The target is a VOC domain-containing protein.

Target sequence: MDIKLSQCFIAVDDHEAALGFYRDALGLEVRNDVGFEGMRWVTLGSPTQPEVEVVLEPPVADPGATDADRQAAAELLAKGLLRAVNFRTADCDATFEQIRASGADVLQEPMDQPYGVRDCAFRDPAGNMVRFAQPRK

Starting antibody Fv, with heavy chain (HC) and light chain (LC) each numbered sequentially: VH: EVQLVQSGAEVKKPGSSVKVSCKASGYTFTDYYISWVRQAPGQGLEWMGVISPKYGITNYAQKFQGRVTITADESTSTAYMELSSLRSEDTAVYYCARERRKDEDDKDYWGQGTLVTVSS VL: NFMLTQPHSVSESPGKTVTISCTRSSGSIGRLYVQWYQQRPGSAPTTVIYENNKRPSGVPDRFSGSIDSSSNSASLTISGLKTEDEADYYCQSFDKFELDFVFGGGTKLTVL

Predicted structure:
């Protein structure tokens, strides 16, 4: 079986705020920006990883969702309970300082983990956890 | 009042290019996507592509990839669609449309259409 | 990509009801909204239904939209047909993986 990951979807409630984090602070490139029925999908990717994309999507695009479903999704998103995304970095401490300087919400300062990485974490503007890991070995 | 006013009809020879303009007024130009849709005589609507004028990011239907270029000029609030290597089957009315924005609009807004005739 | 299939033409008498179907070839019709457009001869299309079943201001309540998951289709229903309803009708949806729009083939409504 020869399959490859091409896209992952991250729910955001304010695409411009999310772009302030993913494009401006993290340095990801916008590759697509498309609207439908007043909703928005923005595709981002790393300049050095052209084969993989992150898609910033509406929290609930399914027309079958109830108002209760939409409210529950919004609450879970704000609590950071929907998605987490991990990025690899060559220098966790430098990555942390650069992202912190943007004013991003810090969840975890750089620390060494027992399984051989040094990582840090931030909350994106929508509430998702975003982690940056430097392999130590 | 939102208005999209397109350039006038054109007659072109096979192998040439056409550039259709779409001047927007009545709203903040960079806040809305502009799509281009064509309709050959007696045929249905066919989506060609879209531009986000704020970023200049485009997405084209695969059928037109390599022949279509969609651009936007923020200073004149004008979008453009250029189609190259024209063939007789490119004879159509070309529309621009401003896509609706959730919680602000209940419809898309369309230009009046531009007839492009490709004949030898 | 998926396709949206509509009947080529339908006809009905004034005062009667017509339903125009829009069947999605792959993936569920219910996963993303469907819009419906009316196009009178010589004019640009105009929206008559958005978000599956909502009407823009100025569209009469005799226009309605619905989704049928069992047939994987959307429907536009026009009751109390009037001669001014004679037009072409298109459904449209979105492919969030290819980031493009898909129109149905269109249906010519004749009011006799």
């Amino acid at each position: 079986m020869d399959i490859k990951l091409s896209q992952c979807f991250i729910a955001v409630d304010d695409h411009e705020a999310a772009l302030g984090f993913y494009r401006d602070a993290l340095g990801l490139e916008v590759r697509n920006d498309v609207g439908f029925e007043g909703m928005r999908w923005v595709t981002l990717g790393s300049p050095t990883q052209p084969e993989v994309e992150v898609v910033l999507e509406p929290p609930v695009a399914d027309p079958g969702a109830t108002d209760a479903d939409r409210q529950a999704a919004a609450e879970l998103l704000a609590k950071g309970l929907l998605r987490a995304v991990n990025f690899r970095t060559a220098d966790c401490d430098a990555t942390f300082e650069q992202i912190r300087a943007s004013g991003a919400d810090v969840l975890q300062e750089p620390m060494d983990q027992p399984y051989g990485v040094r990582d840090c974490a931030f909350r994106d503007p929508a509430g998702n956890m975003v982690r940056f890991a430097q392999p130590r070995k | 009042e939102v208005q999209l006013v397109q350039s006038g009809a054109e007659v072109k020879k096979p192998g040439s290019s056409v550039k259709v303009s779409c001047k927007a007024s009545g709203y903040t130009f960079t806040d809305y996507y502009i799509s281009w849709v064509r309709q050959a005589p007696g045929q249905g609507l066919e989506w060609m592509g879209v531009i986000s004028p704020k970023y200049g990011i485009t997405n084209y239907a695969q059928k037109f990839q390599g022949r279509v270029t969609i651009t936007a000029d923020e200073s004149t609030s004008t979008a453009y669609m250029e189609l190259s290597s024209l063939r007789s089957e490119d004879t159509a009315v070309y529309y621009c449309a401003r896509e609706r924005r959730k919680d602000e609009d209940d419809k898309d807004y369309w230009g009046q259409g531009t007839l492009v005739t490709v004949s030898s | 990509n998926f396709m949206l299939t509509q009947p080529h033409s339908v006809s009905e008498s004034p005062g009667k009801t017509v339903t125009i179907s829009c069947t999605r070839s792959s993936g569920s019709i219910g996963r993303l909204y469907v819009q419906w457009y009316q196009q009178r001869p010589g004019s640009a299309p105009t929206t008559v239904i958005y978000e599956n079943n909502k009407r823009p201001s100025g569209v009469p309540d005799r226009f309605s939209g619905s989704i049928d998951s069992s047939s994987n289709s959307a429907s536009l229903t026009i009751s109390g047909l009037k001669t001014e309803d004679e037009a072409d009708y298109y459904c449209q949806s979105f492919d969030k993986f290819e980031l493009d729009f898909v129109f149905g083939g269109g249906t010519k409504l004749t009011v006799l």

All structures and binding effects here are computed rather than measured, and they may be mistaken.

## Variant 1: LC I29S/F97R/L99N

The starting design is the first template. In LC CDR3, Phe97 rests against target Phe9, and Leu99 against target Asn32 and Val34. LC Ile29 in CDR1 has no steady target contact.

The predicted affinity flag reads down, and the template stays. The variant has no reliable pose, so its contacts are unknown. Making two hydrophobic contact residues polar may cost packing, but no edit is isolated.

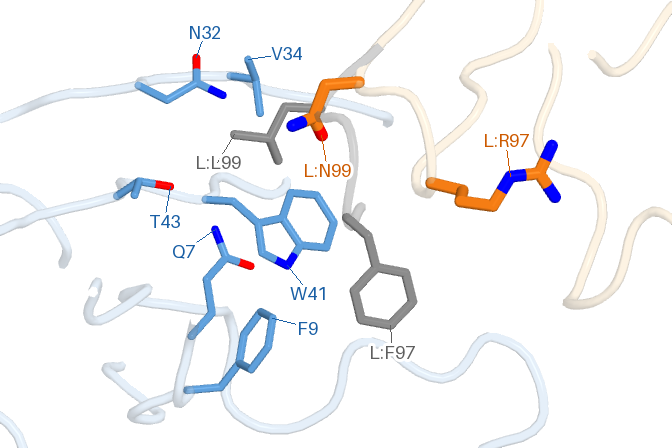
LC L99N/F97R near target Phe9, Asn32 and Val34, with old side chains gray, new ones orange and target residues blue. These views use one predicted model apiece and draw its polar contacts as dashes; only those that persist from model to model count as bonds in the text.

## Variant 2: LC N52S/F97R

LC Asn52 in CDR2 only grazes target Pro63, while LC Phe97 meets the ring of target Phe9.

This variant's predicted binding underperforms the template, and the edits are dropped. Its placement is uncertain. Loss of the aromatic pairing seems a likelier cause than shortening a marginal contact residue.

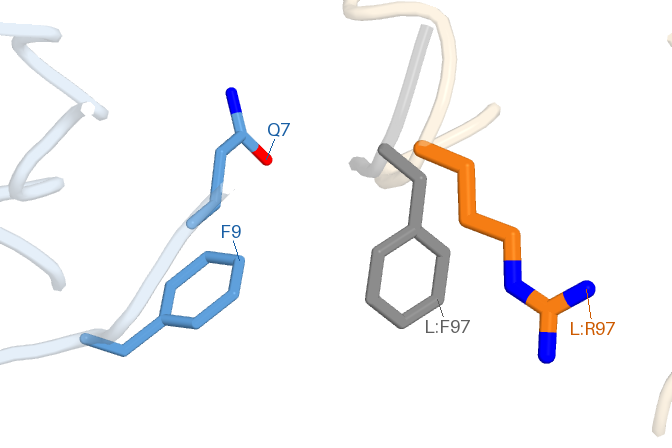
LC F97R beside target Gln7 and Phe9.

## Variant 3: HC K102H, LC F94L/F97W

HC Lys102 in CDR3 lies against target Gly38. In LC CDR3, Phe94 sits among target Val34, Phe36 and Trp41, and Phe97 touches target Phe9.

The combination is notable for impairing modelled binding, so the template holds. No dependable pose emerges. Leucine may underfill the hydrophobic patch, or tryptophan may fit poorly beside target Phe9, and the histidine could also contribute.

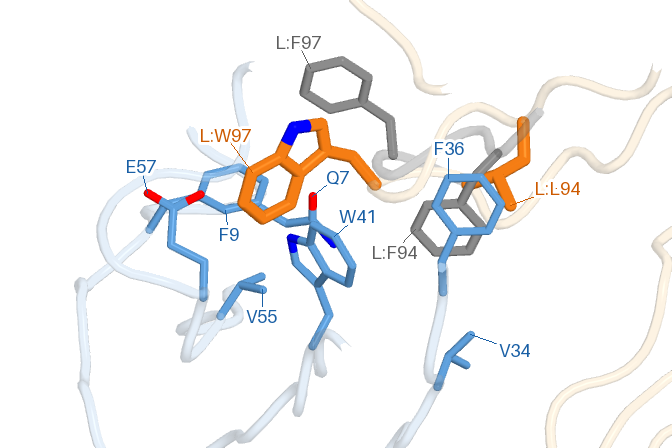
LC F94L/F97W laid onto the template's pose, near target Phe9, Val34, Phe36 and Trp41.

## Variant 4: LC R31A/Q35H

Both edits fall in LC CDR1, where Arg31 forms a salt bridge with target Asp62 and Gln35 touches target Glu37.

Predicted affinity is flagged down, and neither edit is kept. The new contacts cannot be assigned. Alanine cannot form the salt bridge, a plausible cost, and a rigid histidine ring may suit target Glu37 less well than a flexible amide.

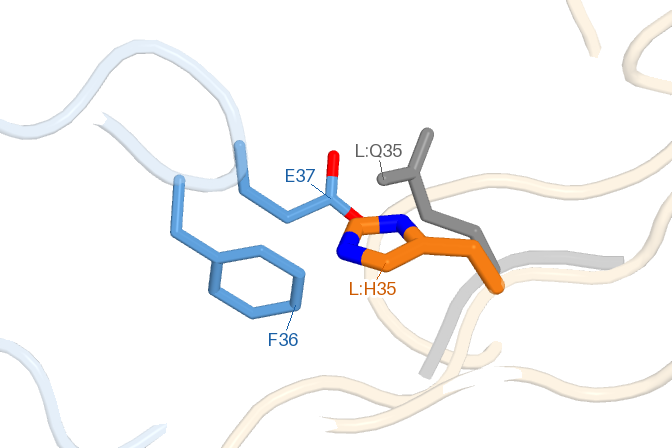
LC Q35H laid onto the template's pose, beside target Phe36 and Glu37.

## Variant 5: HC E99K/R101G, LC F101K

In HC CDR3, Glu99 brushes target Gly35 and Phe36, and Arg101 brushes target Gly38. LC Phe101 in CDR3 packs against target Phe36.

In predicted binding the variant falls short of the template, which stays. With no trustworthy pose, contacts do not explain the result. A charge reversal and a flexible glycine might together unsettle HC CDR3.

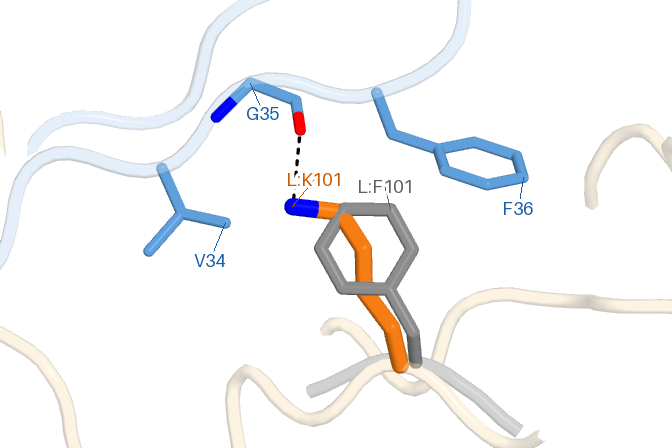
LC F101K near target Val34, Gly35 and Phe36.

## Variant 6: LC P56A/F97R

LC Pro56 in CDR2 makes no lasting target contact, and LC Phe97 leans on target Phe9.

The pair impairs computed binding and is set aside, with its pose unresolved. LC F97R has now lost with three different sets of partners, which suggests that arginine is a poor substitute for this ring, although it has not been tested alone.

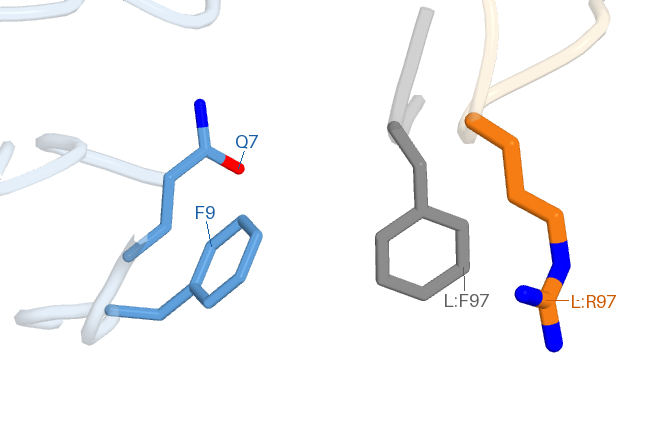
LC F97R with target Gln7 and Phe9.

## Variant 7: HC I57W/R100H, LC L32F

HC Ile57 in CDR2 lies along the target strand at Val30, Asn32 and Asp33. HC Arg100 in CDR3 holds target Glu37 through packing, a salt bridge and a hydrogen bond to its backbone. LC Leu32 in CDR1 touches target Trp41.

The flag on predicted affinity is down, leaving the template unchanged. The variant cannot be placed reliably. Histidine, shorter and mostly neutral, probably cannot reproduce arginine's hold, and the two larger aromatics may crowd their sites.

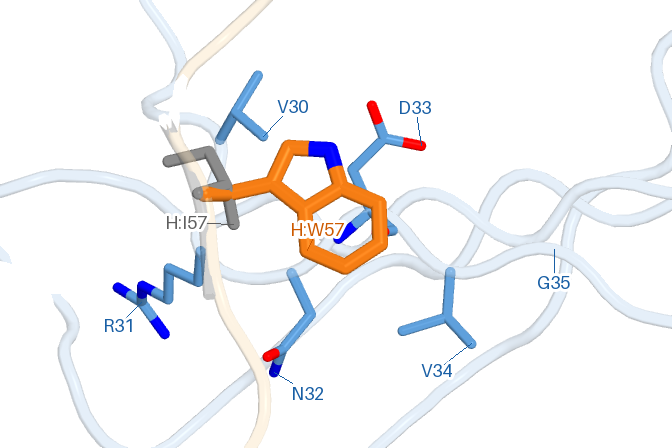
HC I57W laid onto the template's pose, along target Val30 to Gly35.

## Variant 8: HC R101G, LC L32E/Y33H

HC Arg101 skims target Gly38. In LC CDR1, Leu32 contacts target Trp41, and Tyr33 lies against target Glu37, Met39 and Pro63.

The variant's modelled binding trails the template, so the edits are discarded. No clear contacts are available. An added carboxylate may be unwelcome near this acidic surface, and histidine offers less packing area than tyrosine.

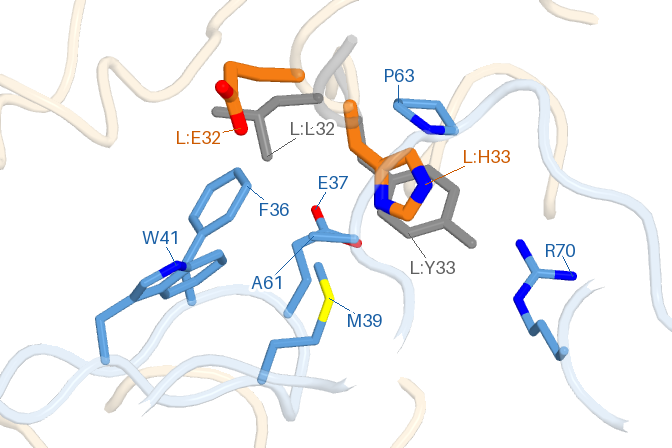
LC L32E/Y33H near target Glu37, Met39, Trp41 and Pro63.

## Variant 9: LC L32T/K96F

LC Leu32 and LC Lys96, the latter in CDR3, both touch target Trp41. The lysine also forms a salt bridge with target Glu57.

This pair is worth a look because it greatly improves predicted binding, and the variant becomes the template. The pose shifts, with LC Thr32 now against target Glu37 and LC Phe96 against target Phe36. HC Tyr33 trades its hydrogen bond to target Arg40 for one to the backbone of target Val34. HC Tyr55 loses its bond to target Glu16 and takes over the target Val30 contact from HC Ile57.

Aromatic packing on target Phe36 may outweigh the lost salt bridge, but the two edits and the shift cannot be separated.

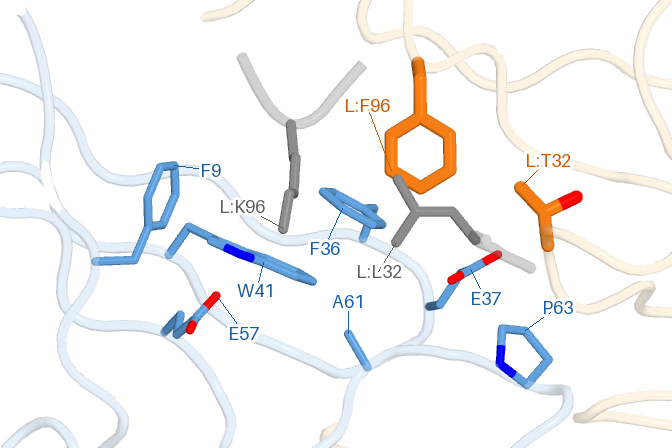
LC L32T/K96F near target Phe36, Glu37, Trp41 and Glu57.

## Variant 10: HC K54R, LC L99K/D100A

HC Lys54 in CDR2 forms a salt bridge with target Glu16 and sits close to the like charge of target Arg23. In this template, LC Leu99 and Asp100 have no persistent target contact.

Predicted affinity is flagged sharply down, and variant 9 remains the template. No reliable pose shows why. Arginine's bulkier charged group may fit badly between these helical target residues, though the charge changes in LC CDR3 could also matter in this setting.

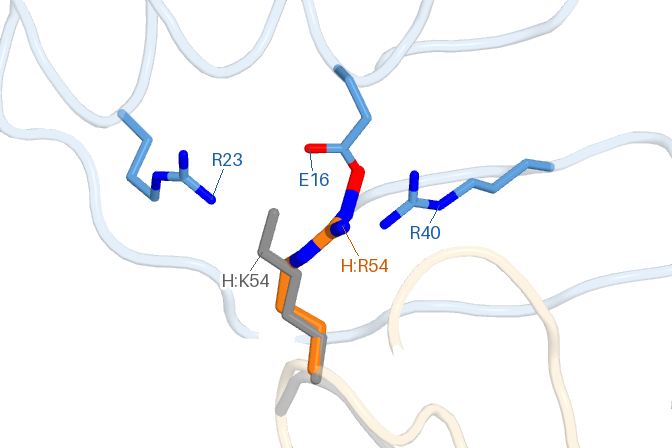
HC K54R among target Glu16, Arg23 and Arg40.

## Variant 11: LC F96Y/L99K

LC Phe96 packs against target Phe36, while LC Leu99 has no stable partner on the target.

The variant's predicted binding underperforms the template by a wide margin, and it is not kept. Its pose is uncertain, so contacts offer no explanation. The added hydroxyl and charge may be hard to accommodate with the surrounding residues as they stand.

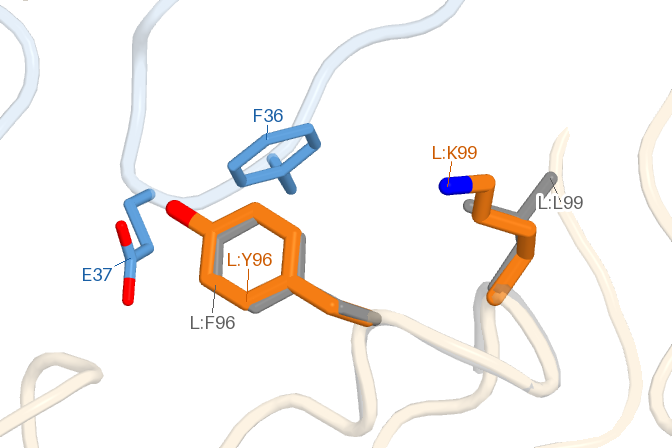
LC F96Y/L99K laid onto the template's pose, near target Phe36 and Glu37.

## Variant 12: HC R101I, LC F96Y/F101K

HC Arg101 makes only glancing contact with target Gly38. LC Phe96 rests on target Phe36, and LC Phe101 no longer touches the target steadily.

These edits merit attention for improving modelled binding, and all three enter the template. HC Ile101 packs against target Gly35, LC Tyr96 against target Trp41, and LC Lys101 against target Phe36. HC Trp47 and Val50 also reach target Phe36. HC Tyr33 switches its hydrogen bond back to target Arg40, and HC Lys102 lets go of target Gly38.

Fuller packing around target Gly35 and Phe36 is a plausible reason. Both LC edits appeared earlier in losing variants, so their effect may depend on context, or the isoleucine may offset their cost.

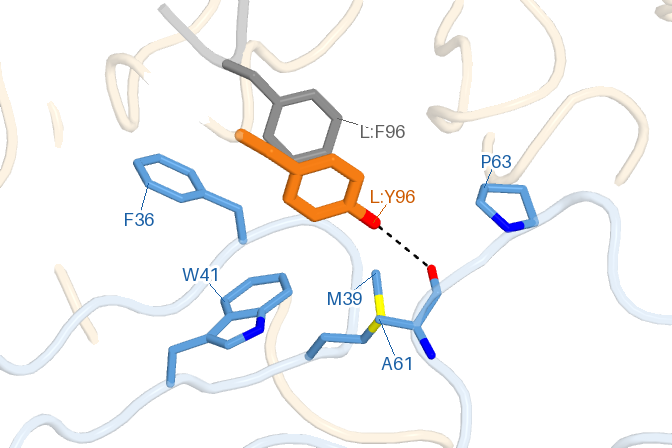
LC F96Y near target Phe36, Met39 and Trp41.

## Variant 13: HC T58A, LC F94D/L99K/D100A

LC Phe94 touches target Phe36 and Glu37, and its backbone hydrogen-bonds to the glutamate. LC Leu99 just reaches target Asn32 and Phe36. HC Thr58 in CDR2 and LC Asp100 have no steady target contact.

The predicted affinity flag reads up, and this variant becomes the template. LC Asp94 keeps both packing partners and hydrogen-bonds to the backbone of target Glu37, despite their like charges. LC Lys99 lies against target Phe36, LC Ala100 grazes it, and HC Ala58 makes no steady contact. HC Tyr33 and Lys102 regain bonds to the backbone of target Val34 and Gly38, respectively, while HC Trp47 and Val50 leave target Phe36.

The backbone bonds and lysine's long aliphatic stem may explain the gain, though no edit is isolated. LC L99K/D100A also appeared in variant 10, which casts suspicion on HC K54R there, but the templates differ.

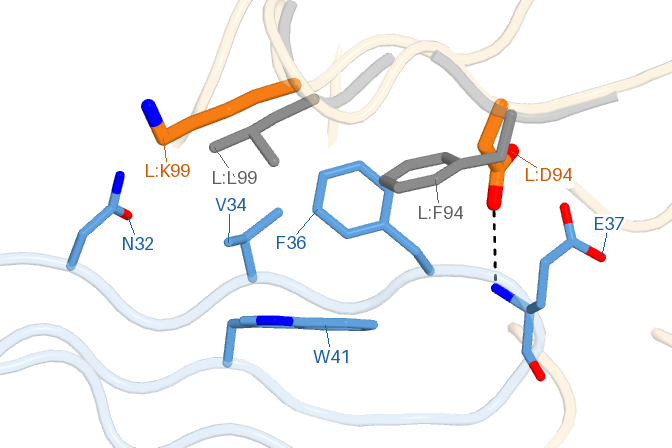
LC F94D/L99K near target Asn32, Phe36 and Glu37.

## Variant 14: HC Y33Q/I57W/E99A, LC S93A

HC Tyr33 in CDR1 covers target Asp33, Val34, Gly35 and Arg40, hydrogen-bonding to that aspartate and to the valine's backbone. HC Ile57 touches target Asn32. HC Glu99 and LC Ser93 lightly brush target Gly35 and Glu37, respectively.

The variant's predicted binding falls far below that of the template, which is retained. No convincing pose remains. Loss of the tyrosine is the likeliest cause, since glutamine cannot replace its broad ring, although HC I57W also featured in an earlier loss.

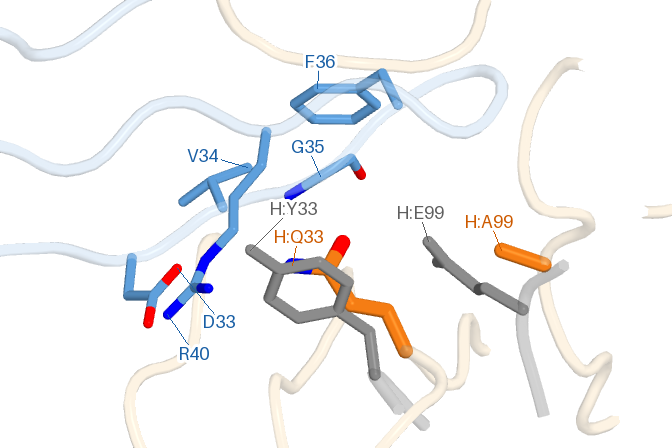
HC Y33Q/E99A near target Asp33, Val34, Gly35 and Arg40.

## Best design and what the target favors

Variant 13 is the best overall, with a confidently modelled interface and far better predicted binding than the start. It carries HC T58A/R101I and LC L32T/F94D/K96Y/L99K/D100A/F101K.

Final sequence: VH: EVQLVQSGAEVKKPGSSVKVSCKASGYTFTDYYISWVRQAPGQGLEWMGVISPKYGIANYAQKFQGRVTITADESTSTAYMELSSLRSEDTAVYYCARERIKDEDDKDYWGQGTLVTVSS VL: NFMLTQPHSVSESPGKTVTISCTRSSGSIGRTYVQWYQQRPGSAPTTVIYENNKRPSGVPDRFSGSIDSSSNSASLTISGLKTEDEADYYCQSDDYFEKAKVFGGGTKLTVL

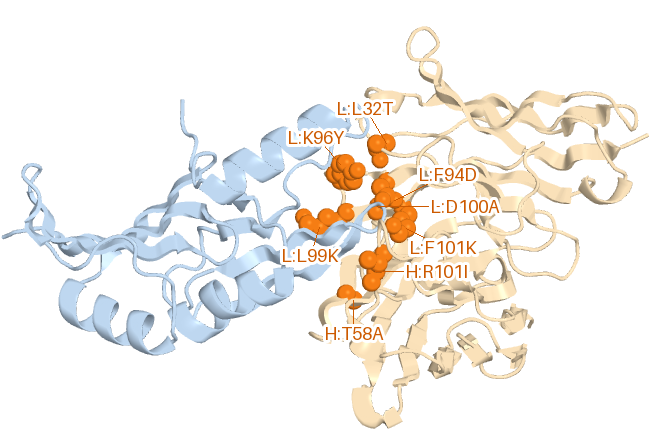
The whole final complex, with the target pale blue, the binder pale orange and side chains that differ from the start as orange spheres.

The predictions favor a binder that follows the target strand from Val30 to Phe36 and holds the Glu37–Gly38 loop after it. Along the strand, they favor aromatic and hydrogen-bonding side chains: HC Tyr33 and Ser52 at target Asp33, HC Tyr55 at target Val30 and the nearby Arg23, and HC Asn59 with a compact HC Ile57 at target Asn32. At the loop, polar HC Arg100, LC Gln35 and LC Asp94 bond to target Glu37, and the HC Lys102 backbone pairs with target Gly38. LC Tyr33 adds a ring against target Glu37 and Pro63. Positive HC Lys54 and LC Arg31 form salt bridges with target Glu16 and Asp62, respectively.

Every predicted gain rearranges the packing around target Phe36, which ends up against LC Asp94, an aromatic at LC 96 and a long side chain at LC 99. The predictions disfavor variants that remove the HC or LC Tyr33, HC Arg100 or LC Arg31, or that put tryptophan at HC 57 or arginine at HC 54 or LC 97. All of these lessons come from combined edits, and LC F96Y, L99K, D100A and F101K each occur in both gains and losses, so the predictions favor judging LC CDR3 edits together with their neighbors.